Shaping a nanobody against a bacterial response regulatory domain

The surface covered by this nanobody consisted of one face of a helix and the loops beside it, on a bacterial response regulatory domain-containing protein. The helix presented leucine, valine and methionine side chains, while the loops offered backbone groups and polar or charged side chains. All structures and binding outcomes described here came from computer models of the complex, and none was measured.

Target sequence: MSRILVVEDNEGNLELIRVVLEMAGYEVIGASSADVGLLAARKAHPDLILMDMHLPGMDGYEATRIIKGDKELKHIPVIAVTAVTDRTDEERVRACGCEGFIAKPVDTRSLAAQIAEFLKLGGVEPS

Starting nanobody (VHH, 113 residues): DVQLVESGGGLVQPGGSLRLSCAASESIADAYLMAWYRQGPGEQRELVAVILKDGEIKYADSVKGRFTISRDNAKNMVYLLMSNLRPEDTAVYYCNRDNQEPWGQGTQVTVSS

The predicted pose of the binder on its target:
Amino acid sequence: MSRILVVEDNEGNLELIRVVLEMAGYEVIGASSADVGLLAARKAHPDLILMDMHLPGMDGYEATRIIKGDKELKHIPVIAVTAVTDRTDEERVRACGCEGFIAKPVDTRSLAAQIAEFLKLGGVEPS
Amino acid sequence: DVQLVESGGGLVQPGGSLRLSCAASESIADAYLMAWYRQGPGEQRELVAVILKDGEIKYADSVKGRFTISRDNAKNMVYLLMSNLRPEDTAVYYCNRDNQEPWGQGTQVTVSS
């Protein structure tokens, strides 16, 4: 069972993502801030991180850079969740080290399939 | 593409009940999920209840045991039965399909003594 860490400060968005992914058979760990998310990543060893890029305090871009600079965490695929509106937004997401992105508002029809593809392409098993 | 029209809100005393209705312009039988959200003054929209295509239901902890979501696919209706209402349930309530635009105008629920 693949383990997904979801970093999202909006409780409703987090619960929606949790419901959809749990129904698809994933174990979901929620974190309401980047700091909590980083702790959870070290503790739980998730197979993939969904990172809301617009978090209060430490934002998702900074959190992703920390993850990708950490020898223990950098192998974990980070997928940005953001309101990507143009090529500049995509470049920012790639530059911080994200392996992909999911546009807000999250489409519940496609979320589980998107996660499955990212797990497949991003090297999903802890080694 | 789907139009959603919420109704059934109103003013109610604490401990009271309301039944919200959501009329959809297209079939909801194939919706991956239908949901009720609410938004209080100056607050972010929060998820209240979800009913998935396979019939699985989830509630926010704050409403669990007091609210019941249901659907009538023959009428393209989703309902939210709210009981034992509290002042903190005061909000505009929205139904939504698949977490996608467009959102309706919502229906106001006000719980006050």

Residues are numbered sequentially along each chain, without an antibody numbering scheme. At the start, the binder's CDR1, CDR2 and framework residue L47 covered the target helix around L16, V19, V20 and M23, while CDR3 ran along the target loop from P105 to R109. Each round made one substitution in the baseline, the best design up to that point.

In round 1, introducing Y32F was predicted to weaken binding. The binder's Y32, in CDR1, had rested against target V20, M23 and T108, and the variant could not be placed with confidence. Phenylalanine keeps the ring and lacks only the hydroxyl, so that group may have mattered, although no hydrogen bond to the target accounted for it.

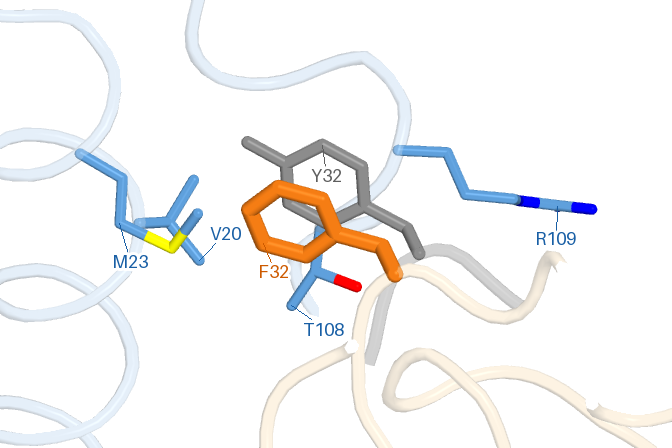
Y32F beside target V20, M23, T108 and R109, with the old side chain in gray, the new one in orange and target residues in blue. In every panel, a dashed line is a polar contact in that particular model; the description keeps to bonds found in a majority of the models.

In round 2, the A31P variant performed far worse than the baseline in the models. A31, in the binder's CDR1, had no steady contact with the target, yet the variant had no reliable binding position. Proline restricts the backbone and removes its amide hydrogen, so it may have distorted the loop carrying Y32 and L33.

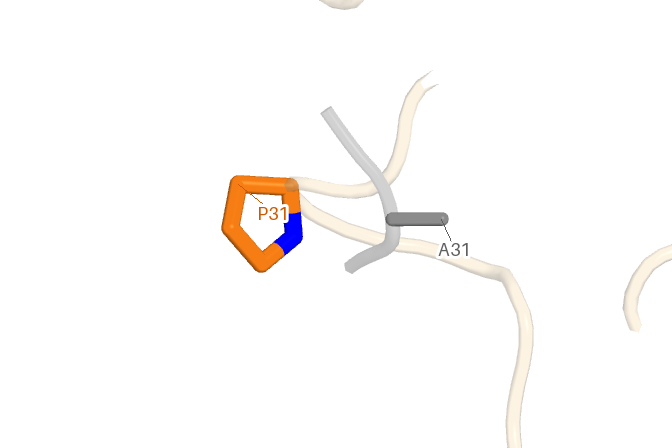
A31P laid onto the baseline pose, with no target residue near enough to draw.

Round 3 compared Y32D with the baseline, and its predicted binding was judged far worse. The ring that had covered target V20, M23 and T108 gave way to a short, charged side chain, and no dependable complex emerged. Aspartate probably covered this largely nonpolar patch poorly and was costly to remove from water.

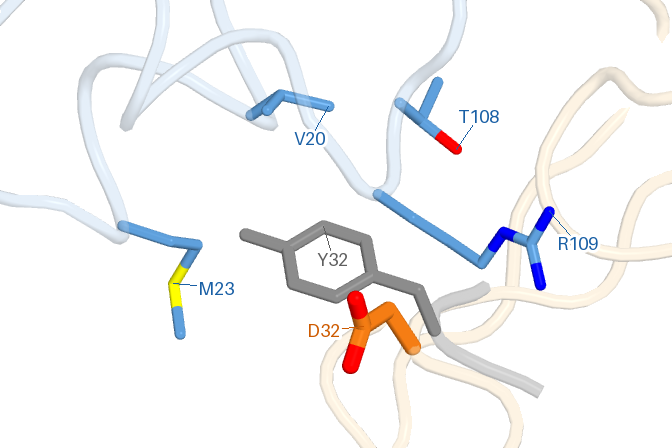
Y32D with target V20, M23, T108 and R109.

With D98M in place in round 4, the modelled target was engaged far less well than by the baseline. The binder's D98, in CDR3, had lain against target R109 and hydrogen-bonded to T108 through its backbone. The variant's placement was uncertain. Methionine can offer the same backbone groups, so a likelier cause was the loss of negative charge beside the arginine.

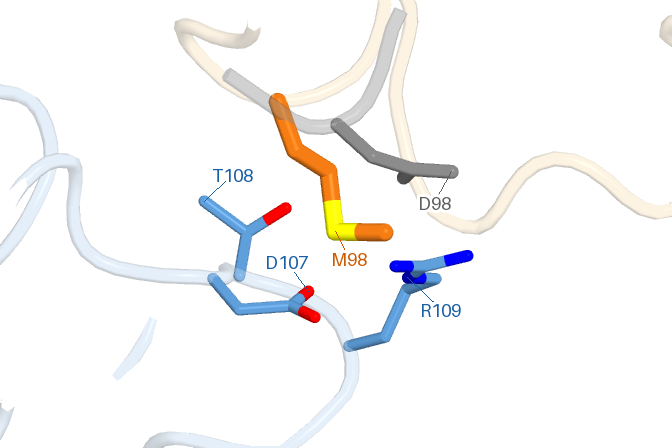
D98M laid onto the baseline pose, near target D107, T108 and R109.

Computationally, the binder carrying L33E in round 5 bound far less favorably than the baseline. L33, in CDR1, had nestled against target L16 and T108, whereas the glutamate variant found no convincing fit. The substitution probably replaced a hydrophobic contact with a charge that had no nearby partner.

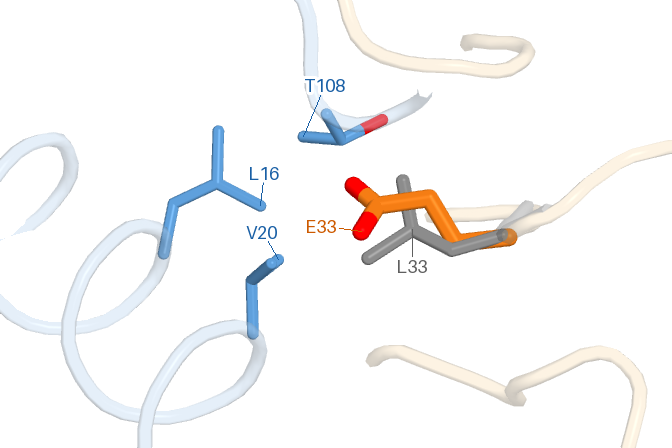
L33E laid onto the baseline pose, near target L16, V20 and T108.

In round 6, the predicted effect of D54S was a large drop in target engagement. D54, in the binder's CDR2, had only grazed target M23, yet the serine variant could not be positioned reliably. So marginal a contact did not explain the result.

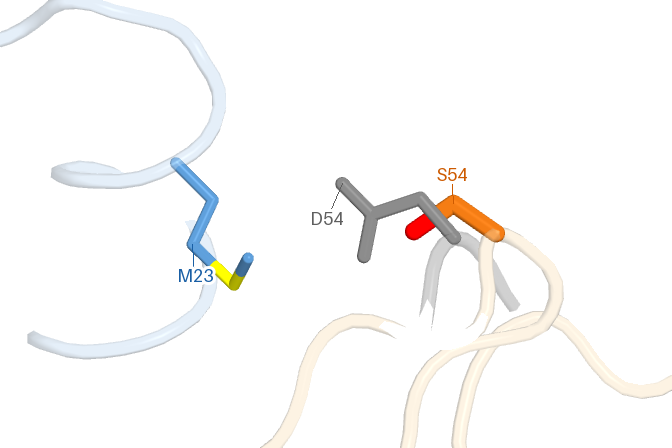
D54S with target M23.

Introducing D98T in round 7 was expected to weaken binding greatly. The aspartate had adjoined target T108 and R109, and its replacement left the arrangement of the complex in doubt. Threonine is polar and similar in size but, like methionine, uncharged. This strengthened the inference that the binder needed an acid here.

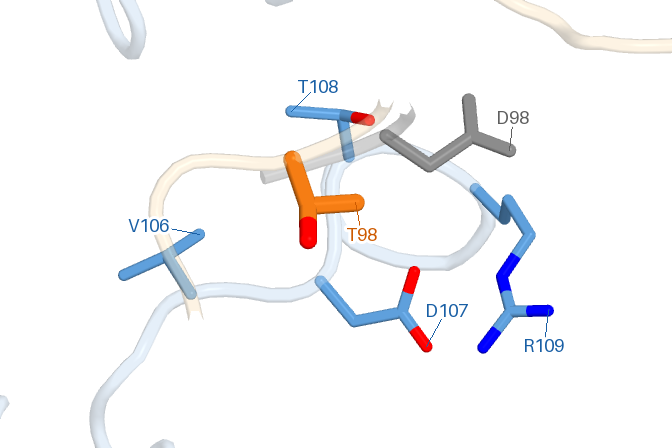
D98T laid onto the baseline pose, near target V106, D107, T108 and R109.

In round 8, the N99W variant was computed to perform far worse than the baseline. The binder's N99, in CDR3, had touched target L16 and formed a hydrogen bond to the backbone of V106. No trustworthy model of the variant complex was obtained. Tryptophan's bulky ring probably could not reproduce the geometry of the small amide.

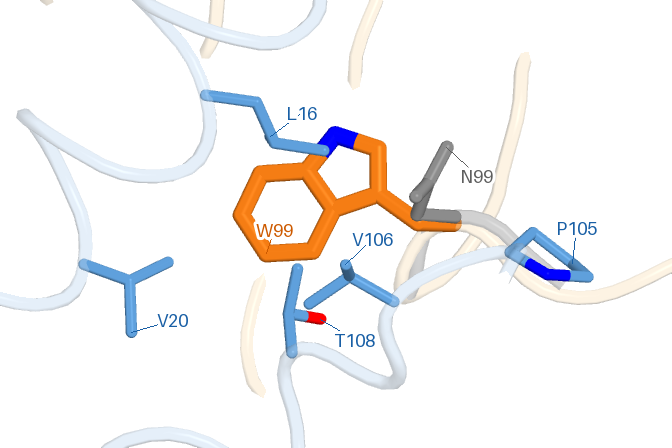
N99W laid onto the baseline pose, near target L16, V20, P105, V106 and T108.

Round 9 set K58R against the baseline, and its modelled binding was judged better. The binder's K58, in CDR2, had leaned on target V19. Arginine kept that contact and added a salt bridge with target E22, plausibly because its longer reach and broad guanidinium group suited the carboxylate. K58R was carried forward into the new baseline.

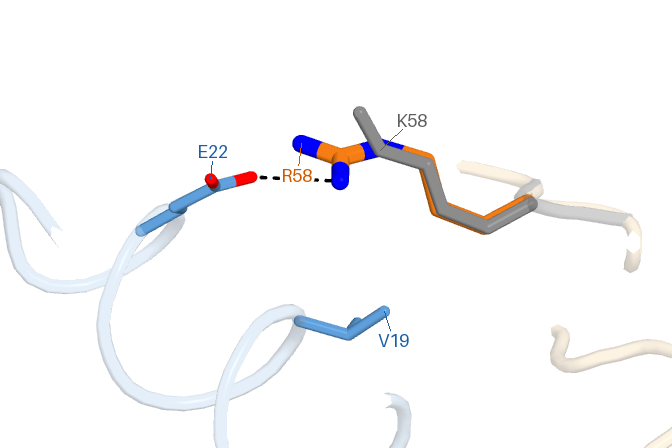
K58R with target V19 and E22.

With A31P added to this baseline in round 10, the target was again predicted to be engaged far less well. The binder's alanine still had no lasting target contact, and the proline variant again lacked a credible placement. The repeat was consistent with a problem within CDR1 that a gain in CDR2 could not offset.

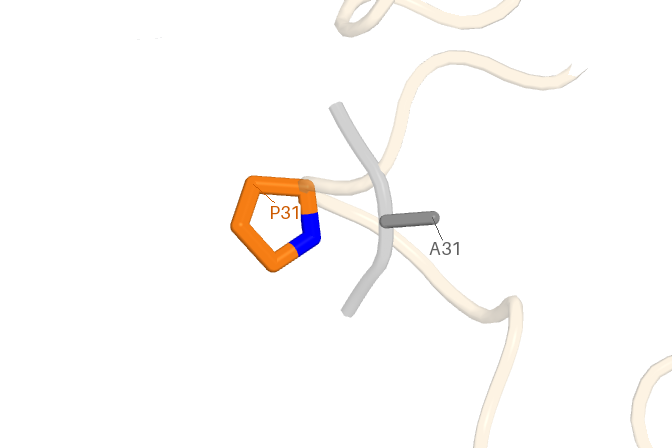
A31P laid onto the K58R baseline pose, with no target residue within drawing range.

In the calculations for round 11, the binder carrying A29P bound far less favorably than the baseline. A29 was another CDR1 residue without a regular target partner, and the variant could not be located confidently on the target. The contacts offered no explanation, but proline may again have constrained the loop in an unsuitable shape.

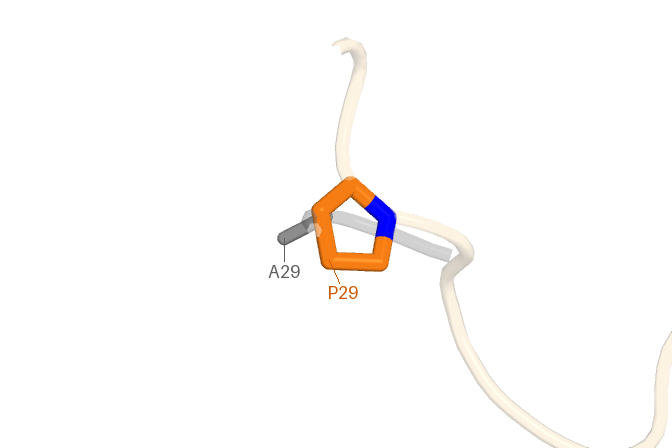
A29P, with no target residue close enough to be shown.

In round 12, the computed effect of N99I was greatly reduced engagement. The binder's asparagine had both touched target L16 and bonded to the V106 backbone, while the variant's binding position was unresolved. Isoleucine might seem a good partner for leucine, but its side chain cannot form hydrogen bonds, and that loss probably outweighed any hydrophobic gain.

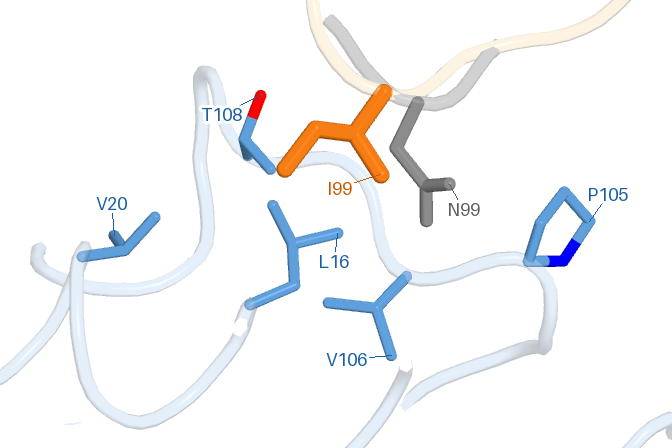
N99I laid onto the baseline pose, near target L16, V20, P105, V106 and T108.

When Q100R was introduced in round 13, binding was predicted to weaken sharply. The binder's Q100, in CDR3, had hydrogen-bonded to the backbone of target P105 and V106 and lain against D107. The variant gave no secure fit. Although arginine could in principle pair with D107, it may have been too long for the backbone bonds or been repelled by target R109.

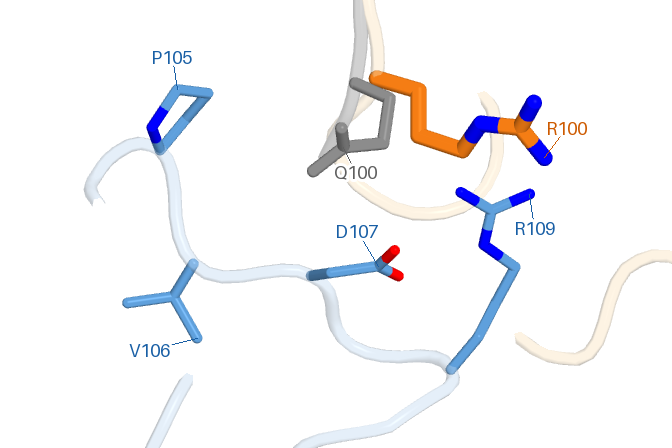
Q100R laid onto the baseline pose, near target P105, V106, D107 and R109.

In round 14, the N99L variant performed far worse than the baseline in the predictions, and no reliable complex was found. Leucine is close to asparagine in shape, so it might have kept the contact with target L16, but its side chain could not bond to the V106 backbone. Together with tryptophan and isoleucine, it suggested that this binder position needed a compact polar group.

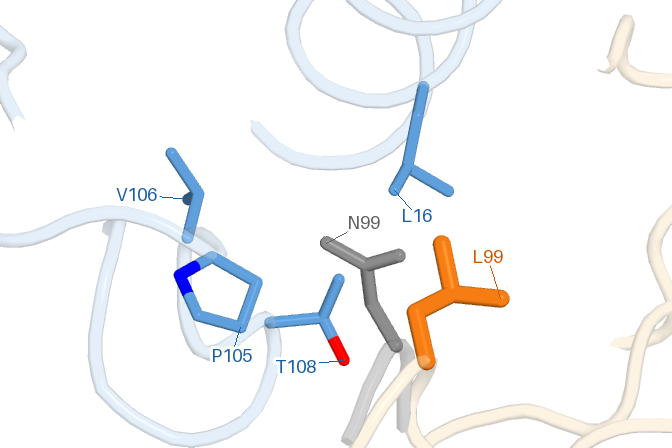
N99L laid onto the baseline pose, near target L16, P105, V106 and T108.

Round 15 compared L52F with the baseline, and its predicted binding was judged far better. The binder's L52, in CDR2, had sat against target V19 and M23, and phenylalanine touched the same residues. Its broader ring probably covered them more fully, and aromatic rings often associate well with methionine.

Elsewhere, binder Q44 came to rest against target N10, while binder R58 lost its salt bridge with E22 and binder Q100 lost its hydrogen bond to the P105 backbone. The design thus improved despite giving up polar contacts. L52F joined K58R in the baseline.

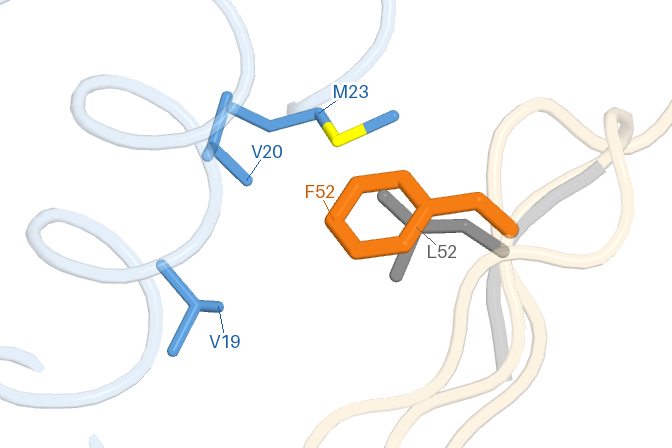
L52F with target V19, V20 and M23.

With D54G in place in round 16, the modelled target was engaged about as well as by the baseline. The binder's aspartate had only brushed target M23, and glycine made no steady contact, so the side chain appeared dispensable in this design. Why serine had fared so differently remained unclear, although glycine permits more backbone shapes and the baseline had since changed. D54 was retained.

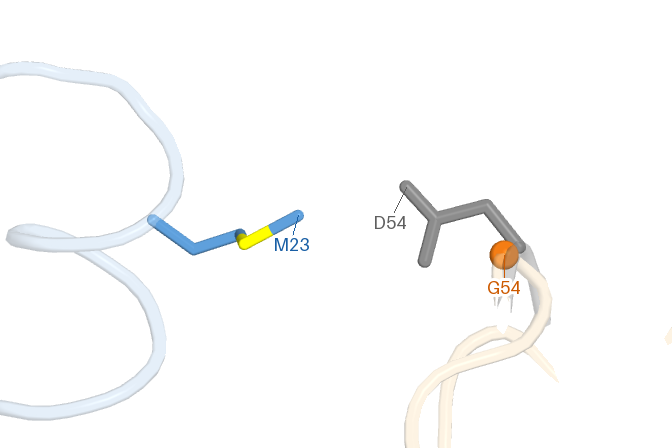
D54G with target M23.

Computationally, the binder carrying Y32F in round 17 bound far less favorably than the baseline. Y32 now lay against target V20, T108 and R109, and removing its hydroxyl again left the binder's position uncertain. Tyrosine had been preferred in both backgrounds, which suggested that the ring alone was insufficient, though the contacts still did not show why.

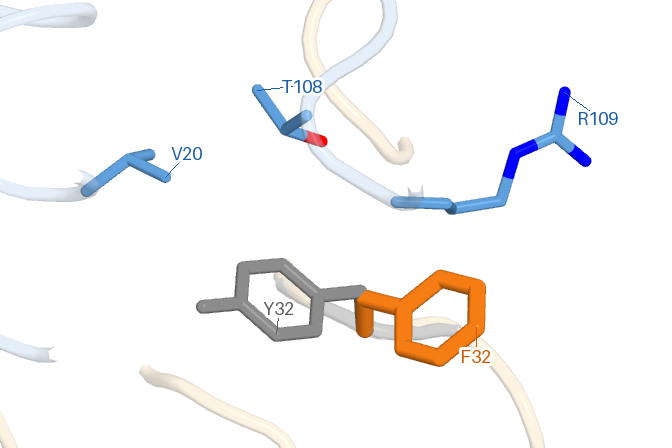
Y32F laid onto the baseline pose, near target V20, T108 and R109.

In round 18, the predicted effect of D98E was improved engagement. The binder's D98 had formed hydrogen bonds with target T108, including through its own backbone, and had touched R109. Glutamate gave up those bonds and formed a salt bridge with R109, while binder Q100 lost its contact with target D107. Unlike methionine and threonine, glutamate preserved the charge, and its extra methylene probably brought the carboxylate within better reach of the arginine. D98E was carried forward.

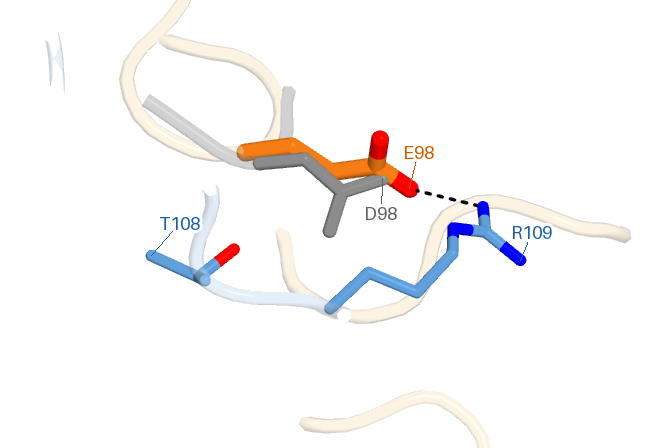
D98E with target T108 and R109.

The best design overall combined L52F, K58R and D98E. It was predicted to bind far better than the starting nanobody, and its interface was modelled with confidence.

Final sequence: DVQLVESGGGLVQPGGSLRLSCAASESIADAYLMAWYRQGPGEQRELVAVIFKDGEIRYADSVKGRFTISRDNAKNMVYLLMSNLRPEDTAVYYCNRENQEPWGQGTQVTVSS

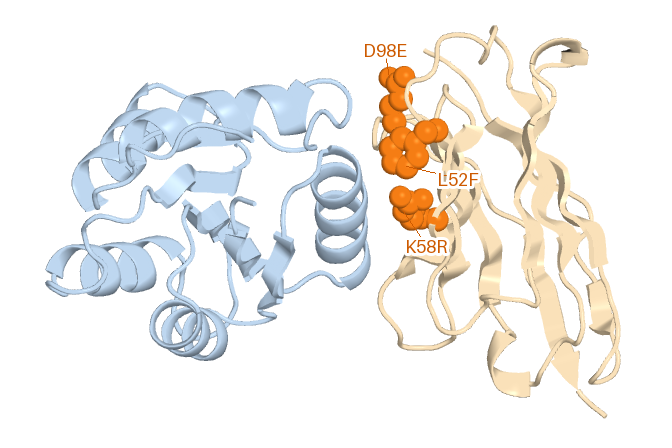
The whole final complex, with the target in pale blue, the binder in pale orange and the side chains that differ from the start as orange spheres.

On the target helix, the predictions favored broad nonpolar coverage of L16, V19 and M23. In the final binder, L33 and L47 met L16, V50 met V19, and the aromatic F52 spanned V19 and M23, with E56 also touching M23. Arginine was preferred to lysine at binder position 58, beside V19, although its salt bridge with target E22 did not persist. At the edge of the site, binder Q44 bonded to the backbone of target E11, and binder E46 lay near that residue's like charge, a possible liability that was not tested.

Along the target loop, the predictions favored specific polar partners: an acid at binder position 98, preferably glutamate, to pair with R109, and asparagine at 99 to bond to the V106 backbone. Tyrosine was favored at binder position 32, against T108 and R109. The models disfavored acids at binder positions 32 and 33, removal of the Y32 hydroxyl, uncharged residues at 98, hydrophobic residues at 99 and arginine at 100. They also disfavored proline at 29 or 31 and serine at 54, even though those positions had little or no contact with the target.